A binder for this site on RPABC3, a shared subunit of DNA-directed RNA polymerases I, II and III from Ochrophyta, faced a mixed chemical problem. The surface, built mostly from strands, placed aromatic and aliphatic side chains among acidic and basic ones. Covering nonpolar groups is generally favorable, but taking water away from a charge is costly unless a partner replaces it.

Target sequence: MATATSARVTLFEDIFEITHLNPEGKKFDLVNRLSATGTTFECDLLLDYNCQIYSLLEGEKMTLVLASTLNLDGTPDDHTSYNPATSHNNELTLADNYEYVMHGRVFDVSYKKDGVVVIAISFGGLLCRLTGDQRHLSSVLPDMRLYVLIKKD

Starting minibinder, 71 residues: ESAISKIKKILNSSSGNPIDKLFAIREIIRENKLNKKEKKEIKKLLKIFVEKSKEYGPFLEEFYEILLEKL

All structures and outcomes here were predicted by a model, and none was tested experimentally. Each variant was made from and compared with the running best, initially the starting design, which met the target through helices 2 and 4. Residues belong to the binder unless marked as the target's.

## Variant 1

Predicted binding after p.Leu22Phe + p.Arg26Lys + p.Arg30Lys + p.Phe63Met deteriorated sharply. On helix 4, Phe63 had rested against target Phe107, Ile121, Ser122 and Leu127; methionine kept only Phe107 and Ser122. On helix 2, Phe22 still met target Phe107, and Lys26 still paired with target Asp143. Losing the broad ring at 63 may have mattered, although its effect was not isolated.

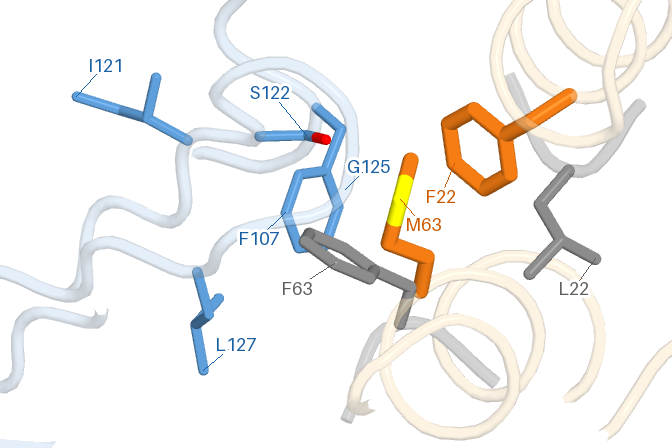
p.Phe63Met + p.Leu22Phe, with old side chains gray, new ones orange, and target residues including Phe107 and Leu127 blue. The close-ups each come from a single predicted structure, whose polar contacts are dashed; the description keeps to bonds found in a majority of the models.

## Variant 2

The modelled interaction with the p.Arg26Leu + p.Ile66Leu + p.Leu67Ile + p.Lys70Leu variant suffered greatly, and no reliable pose emerged. Arg26 and Lys70 had formed salt bridges with target Asp143 and Asp108, respectively. Leucine could supply neither, and reshaping positions 66 and 67 may also have disturbed packing around target Phe107.

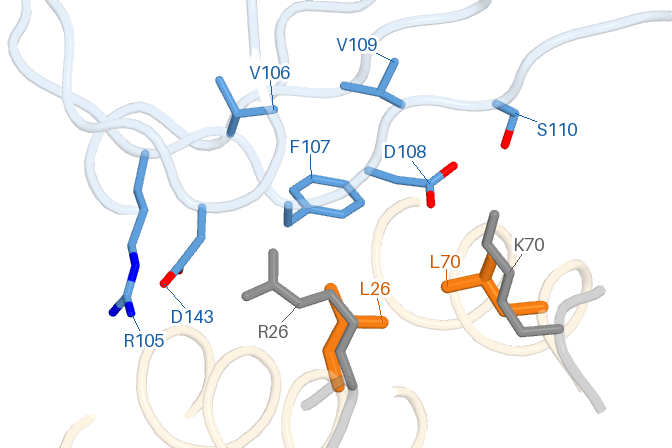
p.Arg26Leu + p.Lys70Leu beside target Phe107, Asp108, Ser110 and Asp143.

## Variant 3

In the model, p.Leu22Tyr + p.Arg30Lys + p.Phe59Ile + p.Leu67Ala made the design bind far worse. Phe59 on helix 4 had touched target Phe28, Val31, Asp48 and Leu126, of which isoleucine reached only Val31. Ala67 scarcely reached target Phe107. A new salt bridge from Lys30 to target Asp143 apparently could not offset the thinner packing.

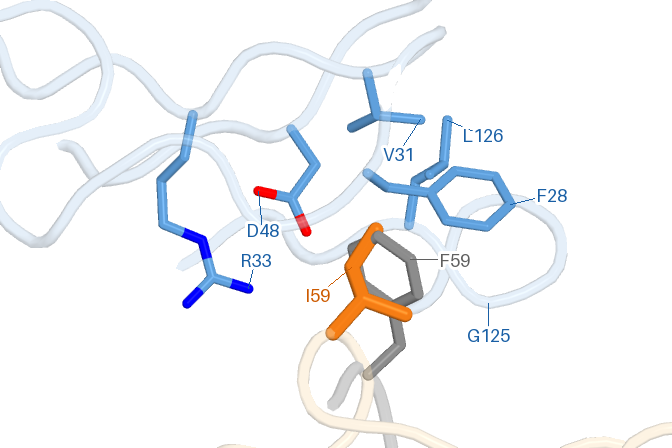
p.Phe59Ile beside target Phe28, Val31, Asp48 and Leu126.

## Variant 4

The pair p.Gly57Val + p.Pro58Leu appeared detrimental to predicted binding. Val57, like glycine, made no lasting contact, while Leu58 kept proline's contact with target Phe28 but lost target Lys27. Glycine and proline have unusual backbone preferences, so replacing them may have altered this end of helix 4.

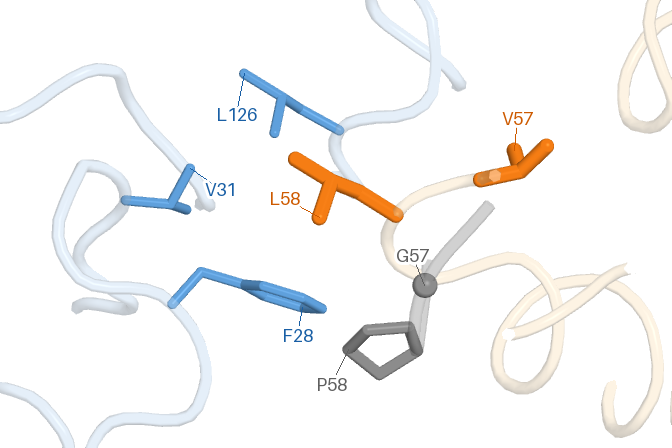
p.Pro58Leu + p.Gly57Val near target Phe28, Val31 and Leu126, with the old binder laid onto the new pose.

## Variant 5

Predicted affinity for the p.Phe23Leu + p.Glu62Asn + p.Phe63Leu + p.Glu69Lys variant went down steeply, and its placement was uncertain. The rings of Phe23 and Phe63 had both lain against target Phe107, and Glu62 had paired with target Arg129. Smaller hydrophobic groups and a neutral amide plausibly weakened packing and charge pairing together.

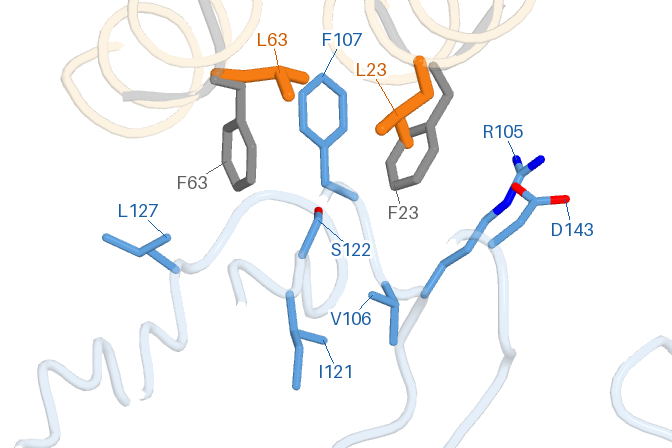
p.Phe23Leu + p.Phe63Leu laid onto the earlier pose, near target Arg105, Phe107 and Leu127.

## Variant 6

Computed binding after p.Phe59Tyr + p.Glu62Lys + p.Ile66Leu + p.Glu69Lys deteriorated greatly, leaving no dependable pose to inspect. Lys62 put a positive charge where glutamate had paired with target Arg129, and Tyr59 added a hydroxyl to a packed ring. Either could have been costly.

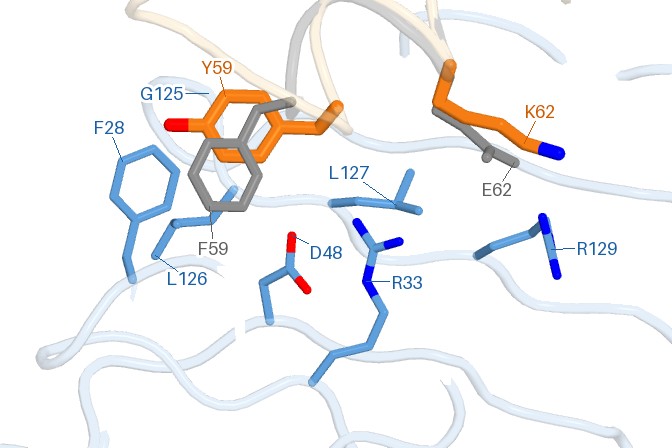
p.Phe59Tyr + p.Glu62Lys laid onto the earlier pose, near target Phe28, Arg33 and Arg129.

## Variant 7

The predicted interaction with the p.Leu22Trp + p.Arg26Glu + p.Arg30Gln + p.Leu67Tyr variant suffered severely, and the model could not place it with confidence. Glu26 may have repelled arginine's former partner, target Asp143. The bulky rings at 22 and 67 may also have crowded target Phe107, which both leucines had touched.

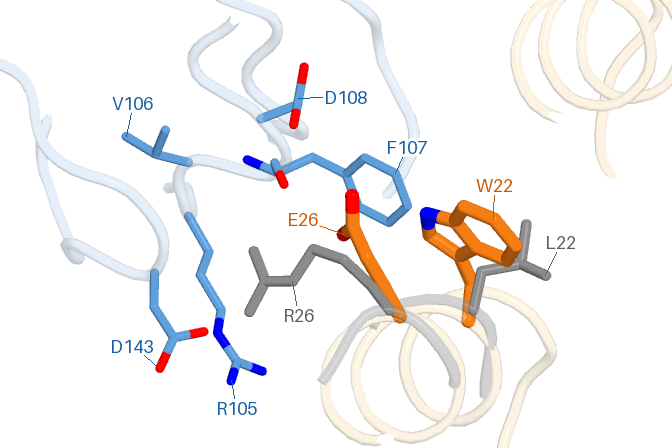
p.Arg26Glu + p.Leu22Trp beside target Arg105, Phe107 and Asp143.

## Variant 8

By prediction, p.Arg26Glu + p.Phe63Ile made the design bind far worse. The pose shifted, and both new side chains touched only target Phe107. Position 26 lost its salt bridge and its hydrogen bonds to the target backbone, while the short, branched isoleucine seemed unable to span the surface that Phe63 had covered.

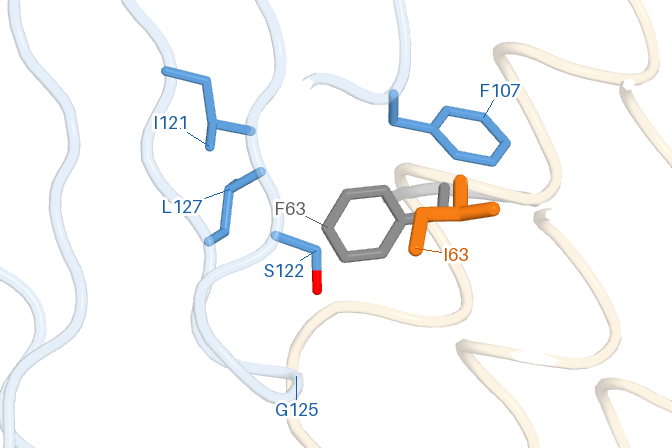
p.Phe63Ile beside target Phe107, Ile121, Ser122 and Leu127.

## Variant 9

The pair p.Leu22Asp + p.Arg26Pro appeared highly detrimental to modelled binding, with no trustworthy pose. Aspartate introduced a charge where leucine had covered target Phe107. Proline removed the partner of target Asp143 and, lacking a backbone amide hydrogen, may have distorted helix 2.

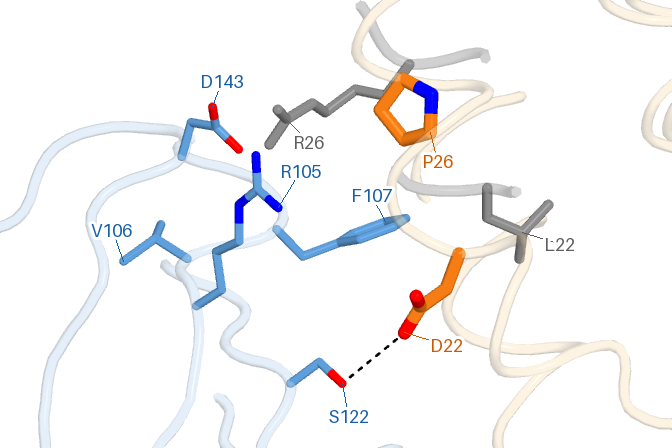
p.Arg26Pro + p.Leu22Asp beside target Val106, Phe107 and Asp143.

## Variant 10

Predicted affinity for the p.Phe23Leu + p.Phe59Lys variant went down sharply. Leu23 kept target Arg105 and Phe107 but lost Val106 and Ser122. Lys59 lay against target Phe28 and Leu126 without forming a salt bridge. Reduced packing and an unpaired charge among nonpolar groups were both plausible costs.

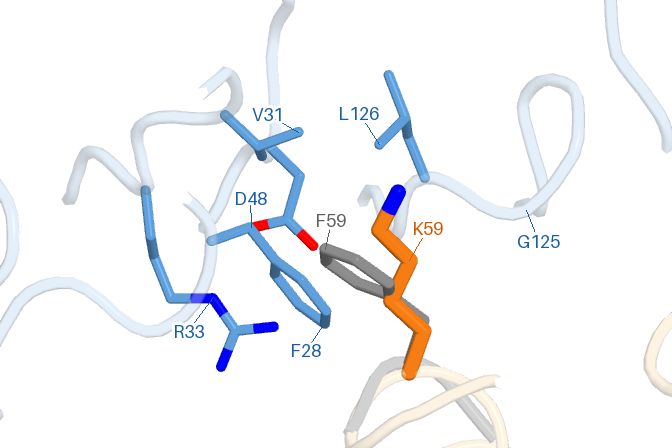
p.Phe59Lys beside target Phe28, Asp48 and Leu126.

## Variant 11

Predicted binding after p.Phe23Arg + p.Arg30Val remained comparable, and neither replacement was kept. Arg23 preserved the ring's contacts with target Arg105 and Phe107 and added a salt bridge to target Asp143, perhaps balancing repulsion from that same Arg105. Arg30 had only grazed target Pro142, so valine had little contact to lose.

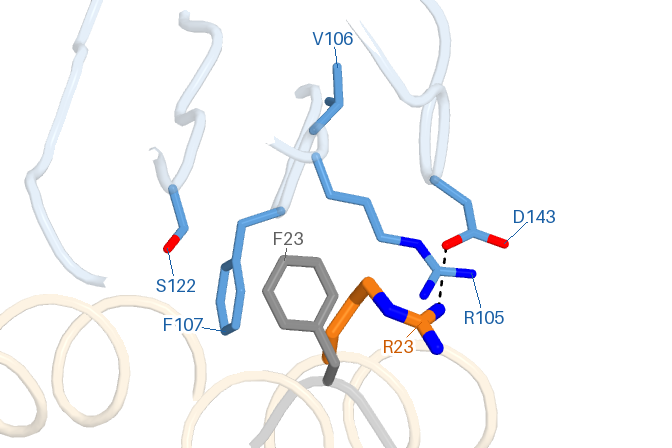
p.Phe23Arg beside target Arg105, Phe107 and Asp143.

## Variant 12

The computed interaction with the p.Phe63Trp + p.Lys70Asp variant suffered greatly. Tryptophan kept phenylalanine's contacts, reached target Ala120 and hydrogen-bonded to the backbone of target Gly125. Asp70, however, faced target Asp108 with a like charge where lysine had made a salt bridge. That repulsion may have outweighed the added packing, though the larger ring could have carried its own cost.

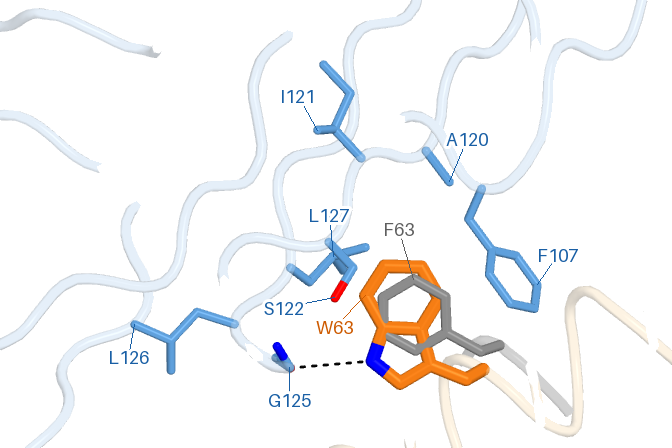
p.Phe63Trp beside target Phe107, Ala120, Gly125 and Leu127.

## Variant 13

In the model, p.Leu22Tyr + p.Phe59Leu + p.Glu62Ser + p.Phe63Tyr made the design bind far worse, without a credible pose. Serine could not keep the salt bridge to target Arg129, and the tyrosines brought hydroxyls to positions that had covered target Phe107, possibly at a desolvation cost. The starting design remained the running best.

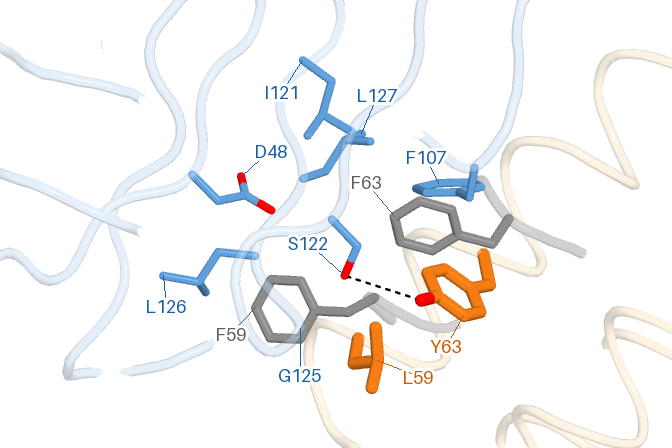
p.Phe63Tyr + p.Phe59Leu laid onto the earlier pose, near target Phe107, Leu126 and Leu127.

## Variant 14

The pair p.Arg26Lys + p.Phe59Leu appeared beneficial to predicted binding and entered the running best. Lys26 kept target Phe107 and Asp143, giving up arginine's backbone hydrogen bonds but also its close approach to target Arg105. Leu59 touched only target Phe28, while Ile19 gained target Phe107 and Ser122. Less repulsion or better seating may have helped. Each replacement had occurred in a much poorer variant, a reminder that a group's outcome need not describe its members.

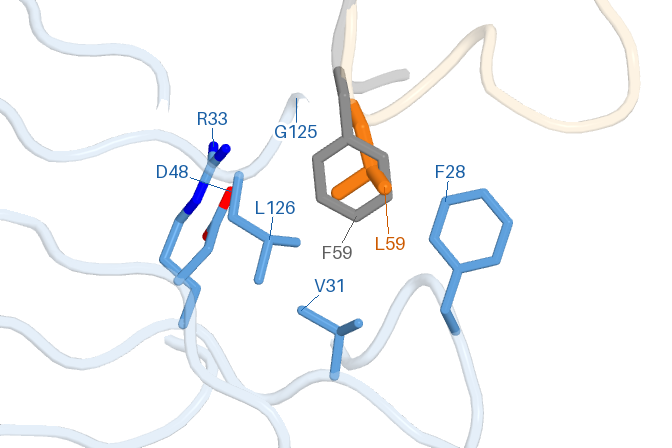
p.Phe59Leu beside target Phe28, Val31 and Leu126.

## Variant 15

Predicted affinity for the p.Tyr56Asp + p.Glu62Asp variant stayed about the same, and the running best was unchanged. Tyr56 had only brushed target Phe28, and Asp56 made no stable contact. The shorter acid at 62 still touched target Leu127 and exchanged target Arg129 for Arg33 as its partner, apparently an even trade.

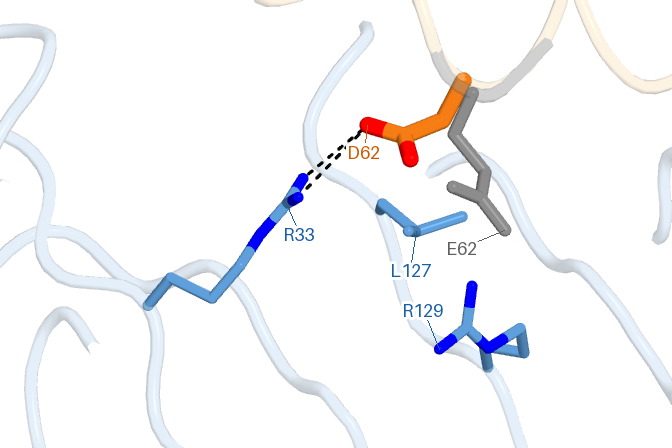
p.Glu62Asp beside target Arg33, Leu127 and Arg129.

## Variant 16

Modelled binding after p.Ile19Leu + p.Lys26Ala + p.Glu27Arg + p.Glu62Asp improved, and all four replacements were carried forward. Arg27 hardly touched target Asp143 but removed a like charge beside it. Ala26 still met target Phe107, while Arg30 took over the salt bridge to target Asp143. Asp62 paired with target Lys27 and Arg33, despite lying near target Asp48. Because Leu19 made less contact than isoleucine had, better charge matching seemed the likelier explanation, though no replacement could be credited alone.

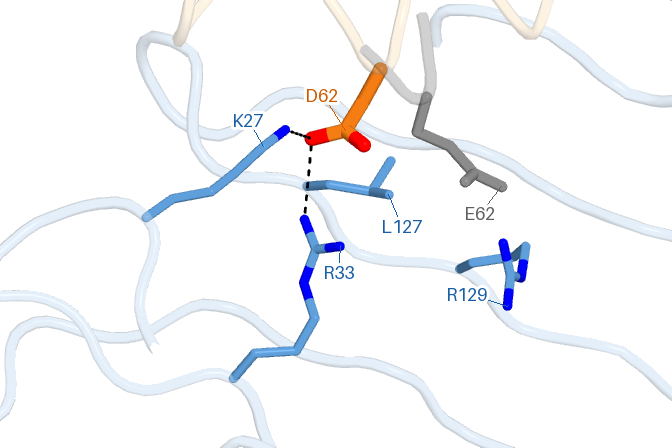
p.Glu62Asp beside target Lys27, Arg33, Leu127 and Arg129.

## Variant 17

The predicted interaction with the p.Leu59Arg + p.Phe63Ile variant suffered severely. Ile63 kept target Phe107 but lost Ser122, Gly125 and Leu127, and Leu22 came away from target Phe107. Arg59 stayed against target Phe28 and hydrogen-bonded to the backbone of target Gly124, apparently too little to repay the lost packing.

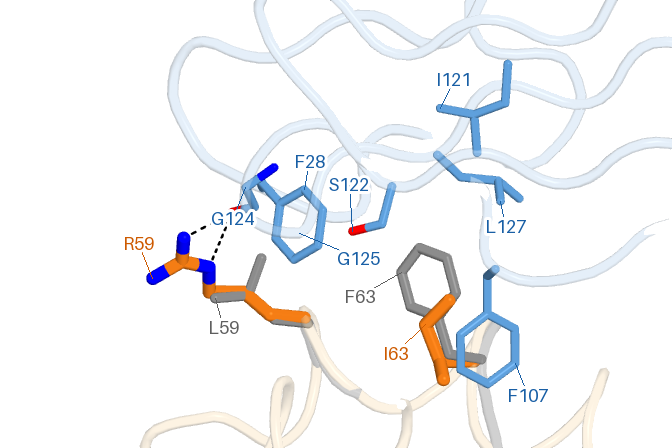
p.Phe63Ile + p.Leu59Arg beside target Phe28, Phe107, Gly124 and Leu127.

## Variant 18

The pair p.Leu22Glu + p.Arg30Lys appeared detrimental to computed binding and was not kept. Glu22 still touched target Phe107 but brought a charge to its ring. Lys30 lost arginine's salt bridge to target Asp143 and most of its contact with target Pro142, suggesting that positive charge alone did not secure that pairing.

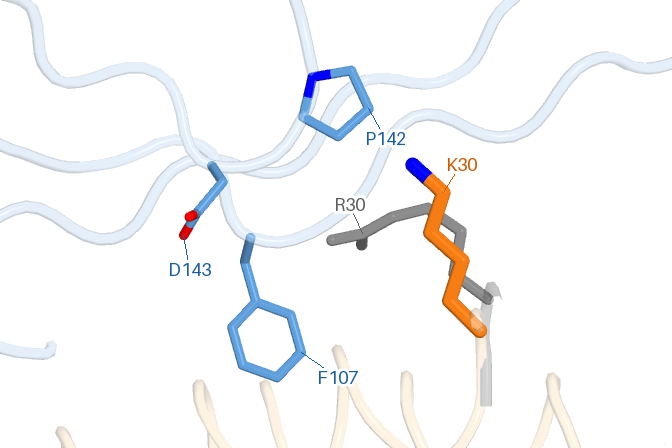
p.Arg30Lys beside target Phe107, Pro142 and Asp143.

## The overall best and what the target favored

Variant 16 was the overall best, with a confidently modelled interface and far better predicted binding than the start. It differed from the start by p.Ile19Leu + p.Arg26Ala + p.Glu27Arg + p.Phe59Leu + p.Glu62Asp.

Final sequence: ESAISKIKKILNSSSGNPLDKLFAIARIIRENKLNKKEKKEIKKLLKIFVEKSKEYGPLLEDFYEILLEKL

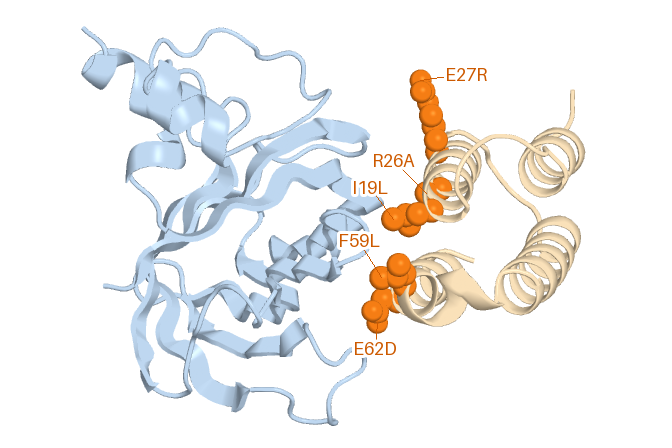
The final complex, with the target pale blue, the binder pale orange and side chains that differ from the start as orange spheres.

The predictions favored a nonpolar cluster around target Phe107, formed by Leu22, Phe23, Ala26, Phe63, Ile66 and Leu67. Every variant that replaced Leu22 or Phe63 fared worse, although none changed either alone. Position 23 tolerated arginine in one combination, and position 26 could be small when Arg30 supplied the salt bridge. Against target Phe28, the favored residues were Pro58 and a nonpolar leucine at 59.

Around this core, the predictions favored complementary charges: Arg30 for target Asp143, Lys70 for target Asp108, Glu61 for target Lys27, and Asp62 for target Lys27 and Arg33. As far as grouped replacements could show, they argued against acids facing target Asp143 or Asp108, losing the acid at 62, charges at 22 or 59, proline within helix 2, and smaller side chains at 63.